The binder covered a broad, largely hydrophobic surface on a DNA helicase from Actinomycetes: an exposed strand edge, the helix following it, and a neighbouring patch of helix, strands and loops, with charged residues around the rim. It was a 64-residue minibinder that paired a short strand with that edge and laid two helices across the rest.

Target sequence: MVPLTTGFRVPQAVVTLTNRLLERLDVDVPAARSLRGDGALRLREVPGPGEAPDAVVAAVRDALEREGSVGVVAADADVPRLRQALAGAGVDAAGPQALGARVAVVPASVVKGLEYDHVVAVEPAAIAEAEAPGDRGLHRLYVVLTRAVSRLEVVHGRPLPF

Starting binder: HHPSGGEIDMSEEEAMDFMRFLFFLFMQISKLRKKDPEKYRELRELFFEIMRKFMEALRRAAQQ

All structures and outcomes here came from computation, and none was measured in an experiment. Each candidate carried one or two replacements in the working design, meaning the best binder up to that point.

The first candidate, F21Q+F26K, changed two rings on the binder's first helix. F21 had rested against target T18, L22 and A32, and F26 against target D135, L138 and H139. It ranked worse, and no reliable binding position was predicted. Putting polar side chains in both places probably removed useful packing, though neither replacement could be blamed alone.

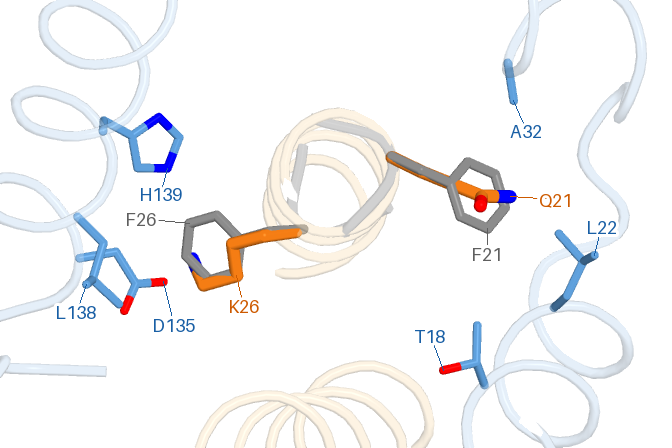
F21Q+F26K is shown with target T18, L22, A32, D135, L138 and H139, with old side chains gray, new ones orange and target residues blue. Here and below, any dashes link polar atoms that lie close in one sampled model; the text goes by what most predictions agree on, which may be fewer bonds.

S30L replaced a first-helix serine that hydrogen-bonded to target H139. The ranking stayed about the same. Leucine leaned on H139 instead, while binder F26 lost touch with target D135 and H139, so gains and losses may have cancelled.

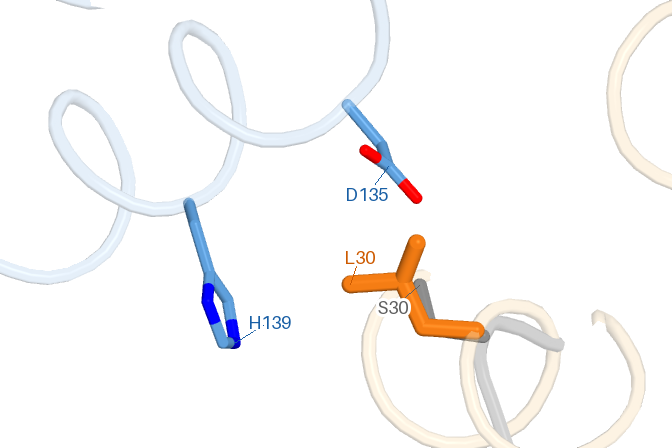
S30L is shown beside target D135 and H139.

M10K+S30G removed that same serine side chain and changed a strand methionine, which touched target V10 and paired its backbone with target F8. This candidate ranked about level with the working design. Neither new residue kept a lasting contact, but binder S11 settled against target G7 and F8, perhaps compensating for the reduced strand pairing.

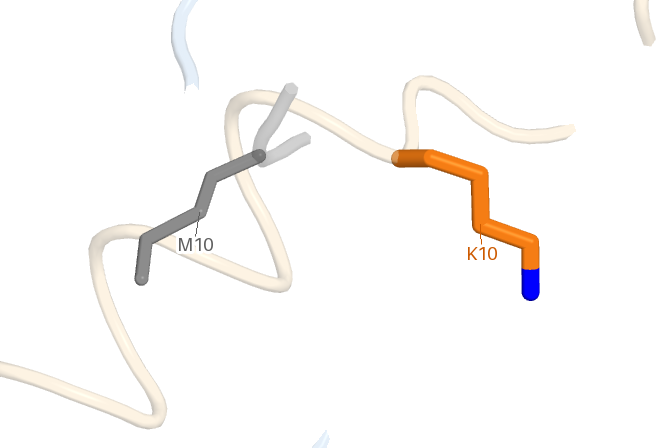
M10K is shown with no target residue near enough to draw.

E7D shortened a strand glutamate that lay against target R9 and V10 and formed a salt bridge with the arginine. The ranking hardly moved. Aspartate kept only the V10 contact, suggesting that the salt bridge contributed little.

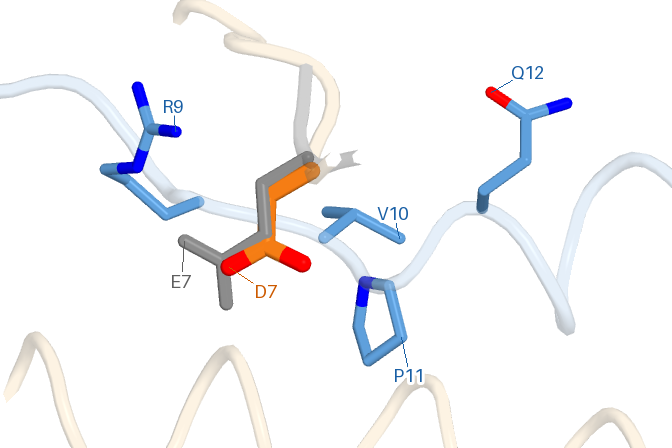
E7D appears alongside target R9, V10, P11 and Q12.

K39M+L43F altered the second helix. Binder K39 had hydrogen-bonded to the backbone of target R24, close to its positive charge, and binder L43 had touched target L21, R24 and L25. The pair ranked much as before. Methionine made no stable contact, while phenylalanine kept the leucine's partners. Relief of charge repulsion may have offset the lost hydrogen bond.

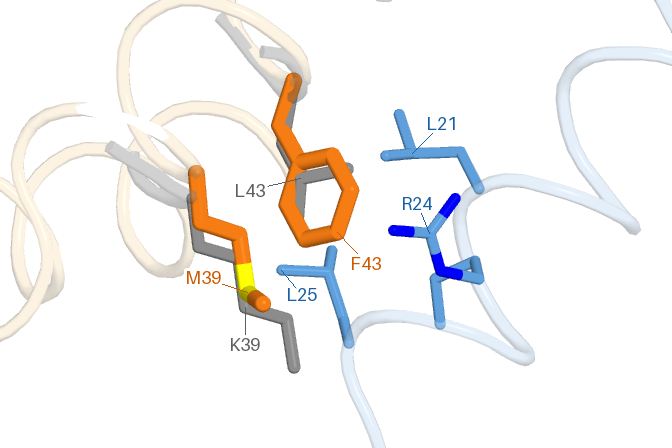
K39M+L43F is shown with target L21, R24 and L25.

A15T+R44F changed a first-helix alanine sitting against target F8 and a second-helix arginine salt-bridged to target D135. It ranked far worse, and the binder could not be placed with confidence. The branched threonine may have crowded F8, or phenylalanine may have left D135 short of a charged partner; the two effects were not separated.

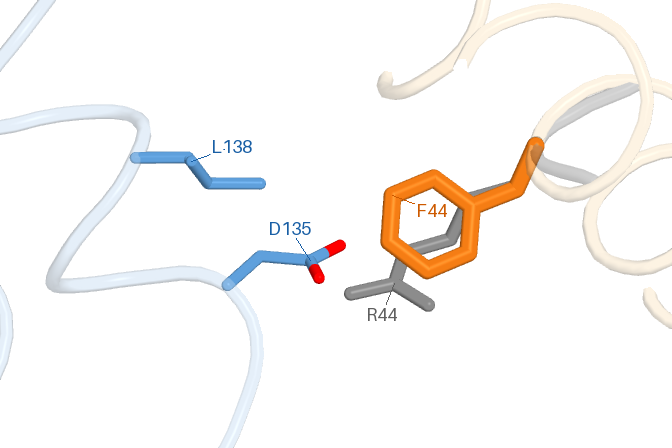
R44F is shown near target D135 and L138.

I8V trimmed a strand residue that met target V10 through both packing and a backbone hydrogen bond. The ranking was essentially unchanged. Valine touched target Q12 instead but kept the backbone bond to V10, consistent with both branched side chains suiting a strand.

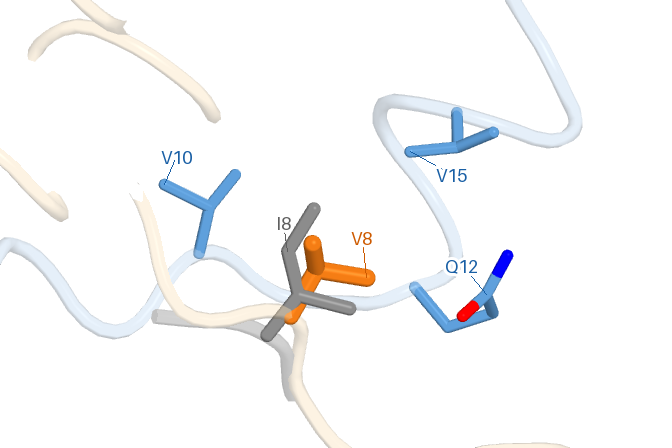
I8V appears with target V10, Q12 and V15.

E12R+F23Y altered the first helix, where E12 had lain against target F8 and A40, and F23 against target Y142, L145 and F162. This candidate ranked worse, with no dependable model of the complex. Burying a tyrosine hydroxyl among hydrophobic residues could have been costly, but the charge reversal could equally have been responsible.

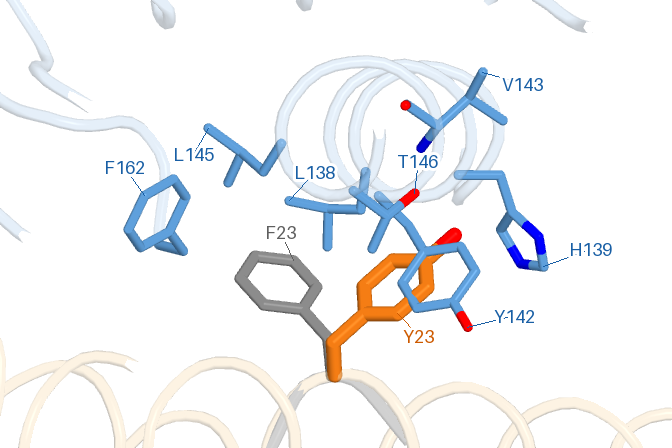
F23Y is shown among target residues including Y142, L145 and F162.

R20L replaced a first-helix arginine that hydrogen-bonded to the backbone of target A148. It ranked about the same. The binder shifted, and leucine met target L35, R36 and L41. New hydrophobic contact apparently made up for what was lost, without a net gain.

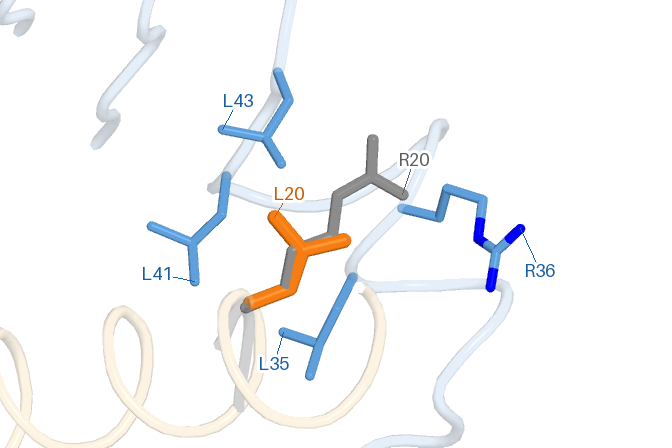
R20L is shown with target L35, R36, L41 and L43.

F18Y added a hydroxyl to a first-helix ring resting on target V14 and T18. The ranking held steady. Tyrosine retained both contacts and hydrogen-bonded to T18, which may only have repaid the cost of taking the hydroxyl out of water.

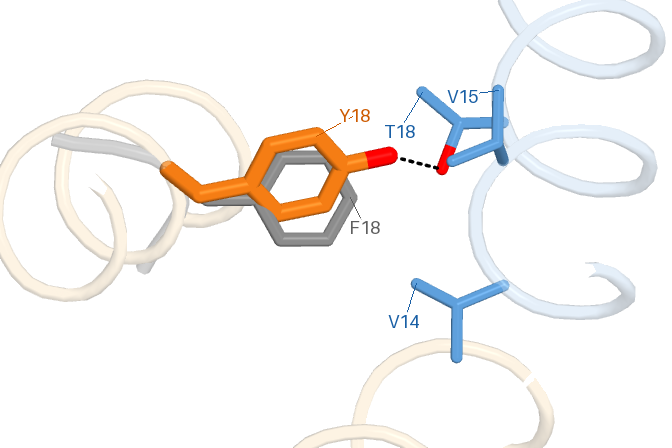
F18Y appears beside target V14, V15 and T18.

F23V shrank the side chain lying among target Y142, L145 and F162. The candidate ranked on a par with the working design. Valine touched target Y142 and T146, and binder R59 gained a salt bridge to target E45. A smaller hydrophobic residue therefore seemed adequate here.

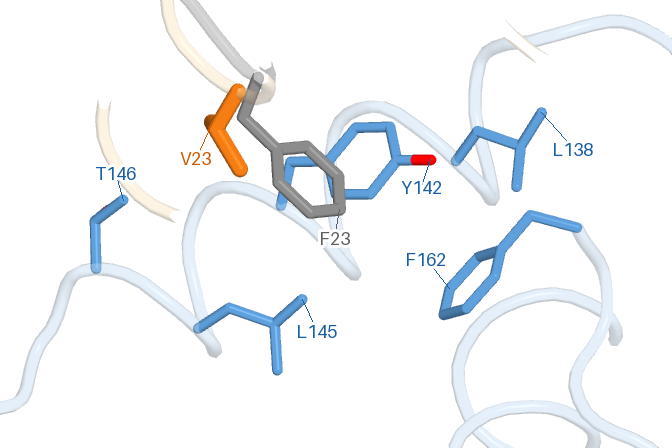
F23V is shown with target L138, Y142, L145, T146 and F162.

F26M put a flexible chain in place of the ring touching target D135, L138 and H139. It made no real difference to the ranking. The binder moved, bringing methionine against target Y142, L145 and T146, so this patch seemed able to accept more than one hydrophobic arrangement.

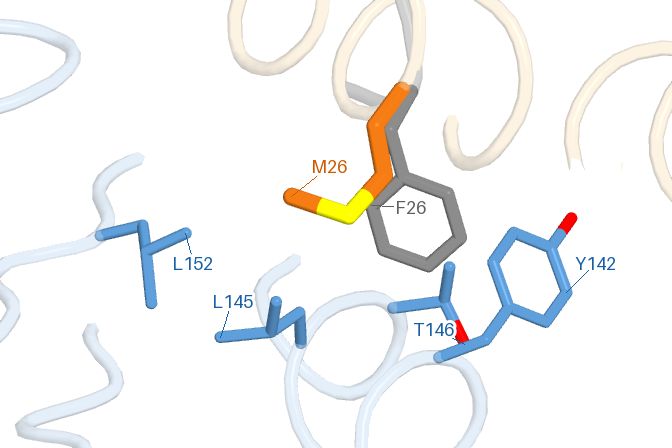
F26M appears with target Y142, L145, T146 and L152.

L46M changed a second-helix leucine in contact with target L17 and L21. It ranked about level. Methionine kept L21 and reached target R20 in place of L17, probably an even exchange between similarly sized hydrophobic side chains.

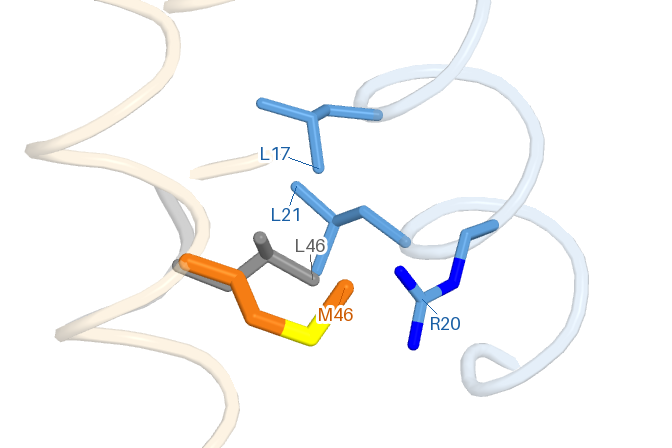
L46M is shown beside target L17, R20 and L21.

E42D shortened the second-helix glutamate that formed a salt bridge with target R24. Again the ranking scarcely changed. Aspartate only grazed R24, suggesting that this charge pair on the rim was dispensable, as water-exposed salt bridges often are.

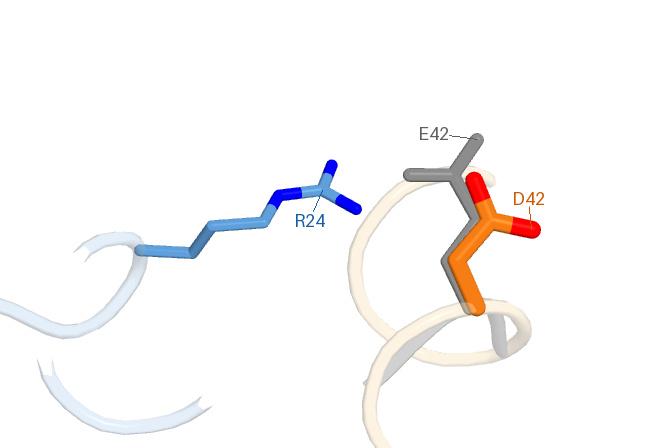
E42D is shown with target R24.

E7Q removed the charge from the strand glutamate that touched target R9 and V10 and was salt-bridged to the arginine. The candidate ranked about even with the working design. Glutamine still lay against R9, though binder R60 lost its hydrogen bond to that residue's backbone. As with E7D, the salt bridge appeared to matter little.

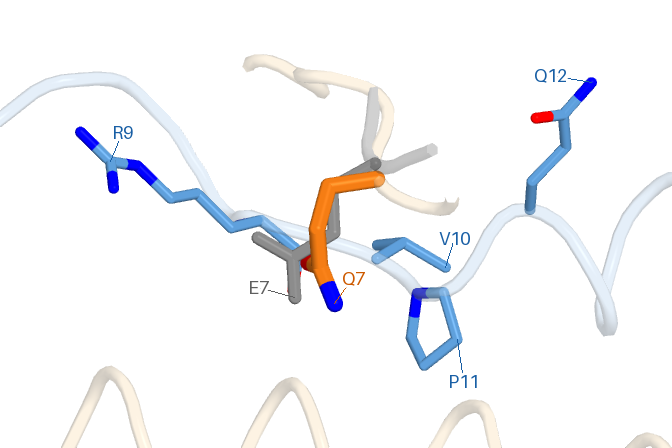
E7Q is shown alongside target R9, V10, P11 and Q12.

E13K+D17A replaced two acids on the first helix. E13 had sat near target D38, while D17 had touched target R36 and hydrogen-bonded to the backbone of target G37. The candidate ranked better and became the working design. Lysine lay against target A40, alanine had no persistent contact, and binder R20 gained a hydrogen bond to the backbone of target L145 and contact with T146. Less negative charge near D38 plausibly helped, although neither replacement was tested alone.

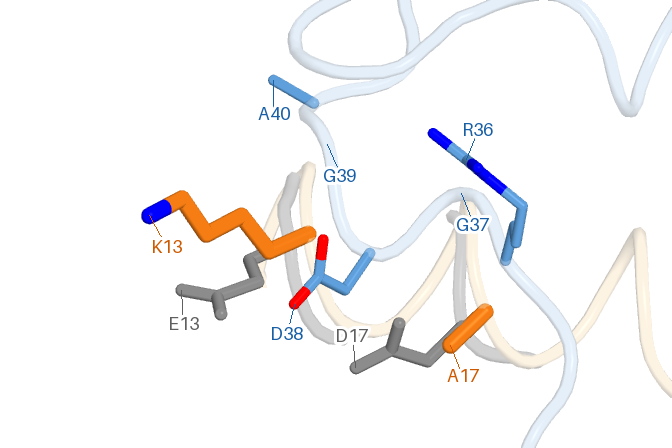
E13K+D17A is shown along target R36, G37, D38, G39 and A40.

L25I+M27F acted further along that helix. Binder L25 had touched target L21, L22 and L25, and binder M27 had touched target H139 and Y142. The pair ranked far worse. Isoleucine lost target L25, phenylalanine lost Y142, and binder R20 gave up its newly gained contacts. These modest losses did not clearly explain so large a drop. Isoleucine's branch near the backbone or the rigid phenyl ring may have fitted poorly.

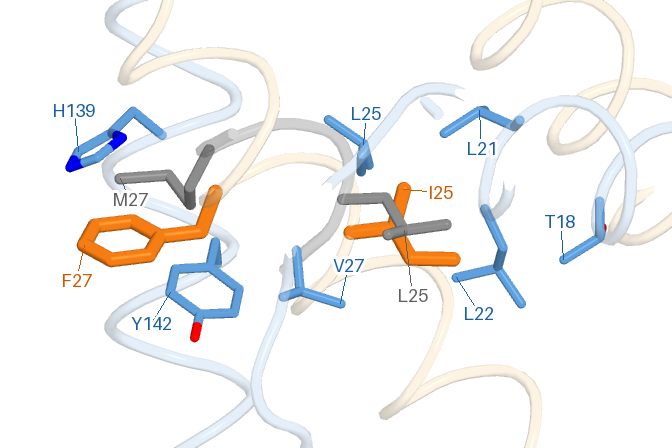
L25I+M27F appears with target residues including L21, L22, L25, H139 and Y142.

F24E put an acid in place of a first-helix ring that rested on target loop residues V27, A32 and L35. It ranked better and was carried forward with E13K+D17A. Glutamate touched target V29 and hydrogen-bonded to target Y142, while binder K13 and M16 took up contact with L35. A carboxylate is a good partner for a tyrosine hydroxyl, and that bond probably helped while neighbours covered some of the lost packing.

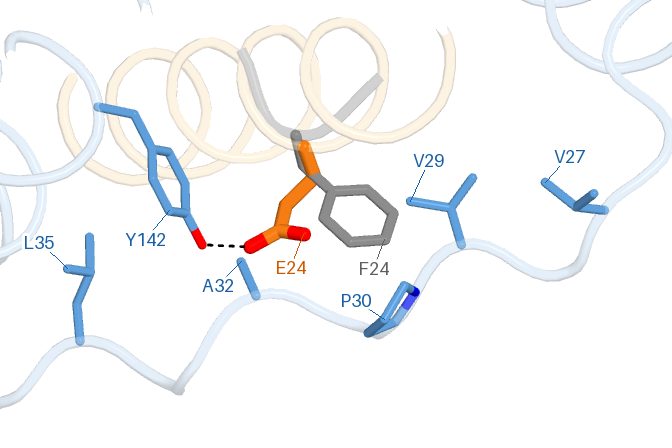
F24E is shown with target V27, V29, P30, A32, L35 and Y142.

R20Q changed the binder arginine that, in this working design, hydrogen-bonded to the backbone of target A148. The candidate ranked better, and the replacement was kept. Glutamine bonded to the backbone of target L145 and lay against T146, while binder F23 gained contact with target L138 and binder S30 a hydrogen bond to target D135. A shorter, neutral donor may have suited the end of this target helix. Leucine could not have offered that bond, though it was tried in an earlier background.

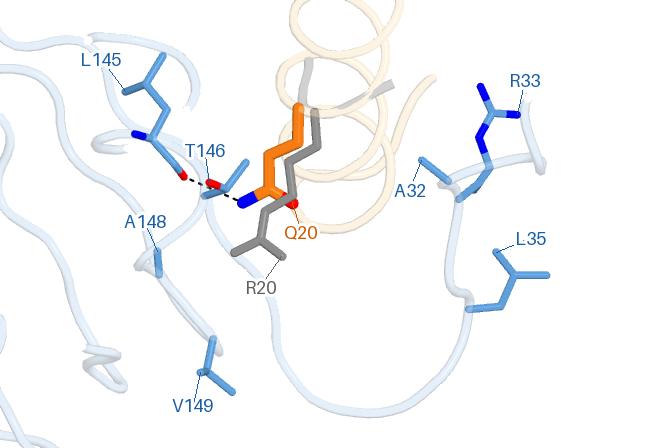
R20Q is shown with target A32, R33, L35, L145, T146, A148 and V149.

The best design overall carried E13K+D17A+R20Q+F24E. It ranked far better than the starting binder, and its interface was predicted with confidence.

Final binder: HHPSGGEIDMSEKEAMAFMQFLFELFMQISKLRKKDPEKYRELRELFFEIMRKFMEALRRAAQQ

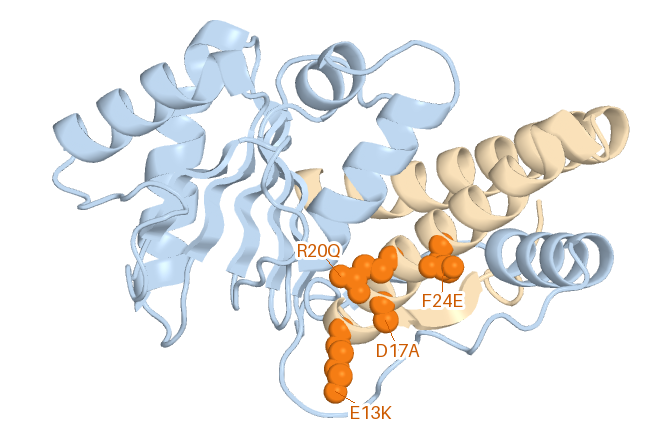
The whole final complex is shown with the target pale blue, the binder pale orange and the side chains that differ from the start as orange spheres.

The predictions favored a mostly hydrophobic binder face with a few well-placed polar groups. Binder F18, F21, L25, L43, L46 and I50 covered the target helix from V14 to L25, while binder F23, F26 and M27 met the patch around target L138, H139 and Y142. Binder I8 and M10 paired their backbones with the target's strand edge. Valine at binder position 23 and methionine at 26 or 46 were tolerated, and the salt bridges from binder E7 and E42 seemed optional.

The favored changes all lay on the binder's first helix: lysine and alanine in place of the acids at 13 and 17 near target D38, a neutral hydrogen-bond donor at 20 for the backbone of target L145, and a carboxylate at 24 for target Y142. The predictions argued against polar residues at both 21 and 26, and against A15T+R44F, E12R+F23Y and L25I+M27F. Since these were tried only as pairs, the cautious reading was to keep binder position 15 small, 21, 23 and 26 hydrophobic, E12, L25 and M27 unchanged, and R44 facing target D135.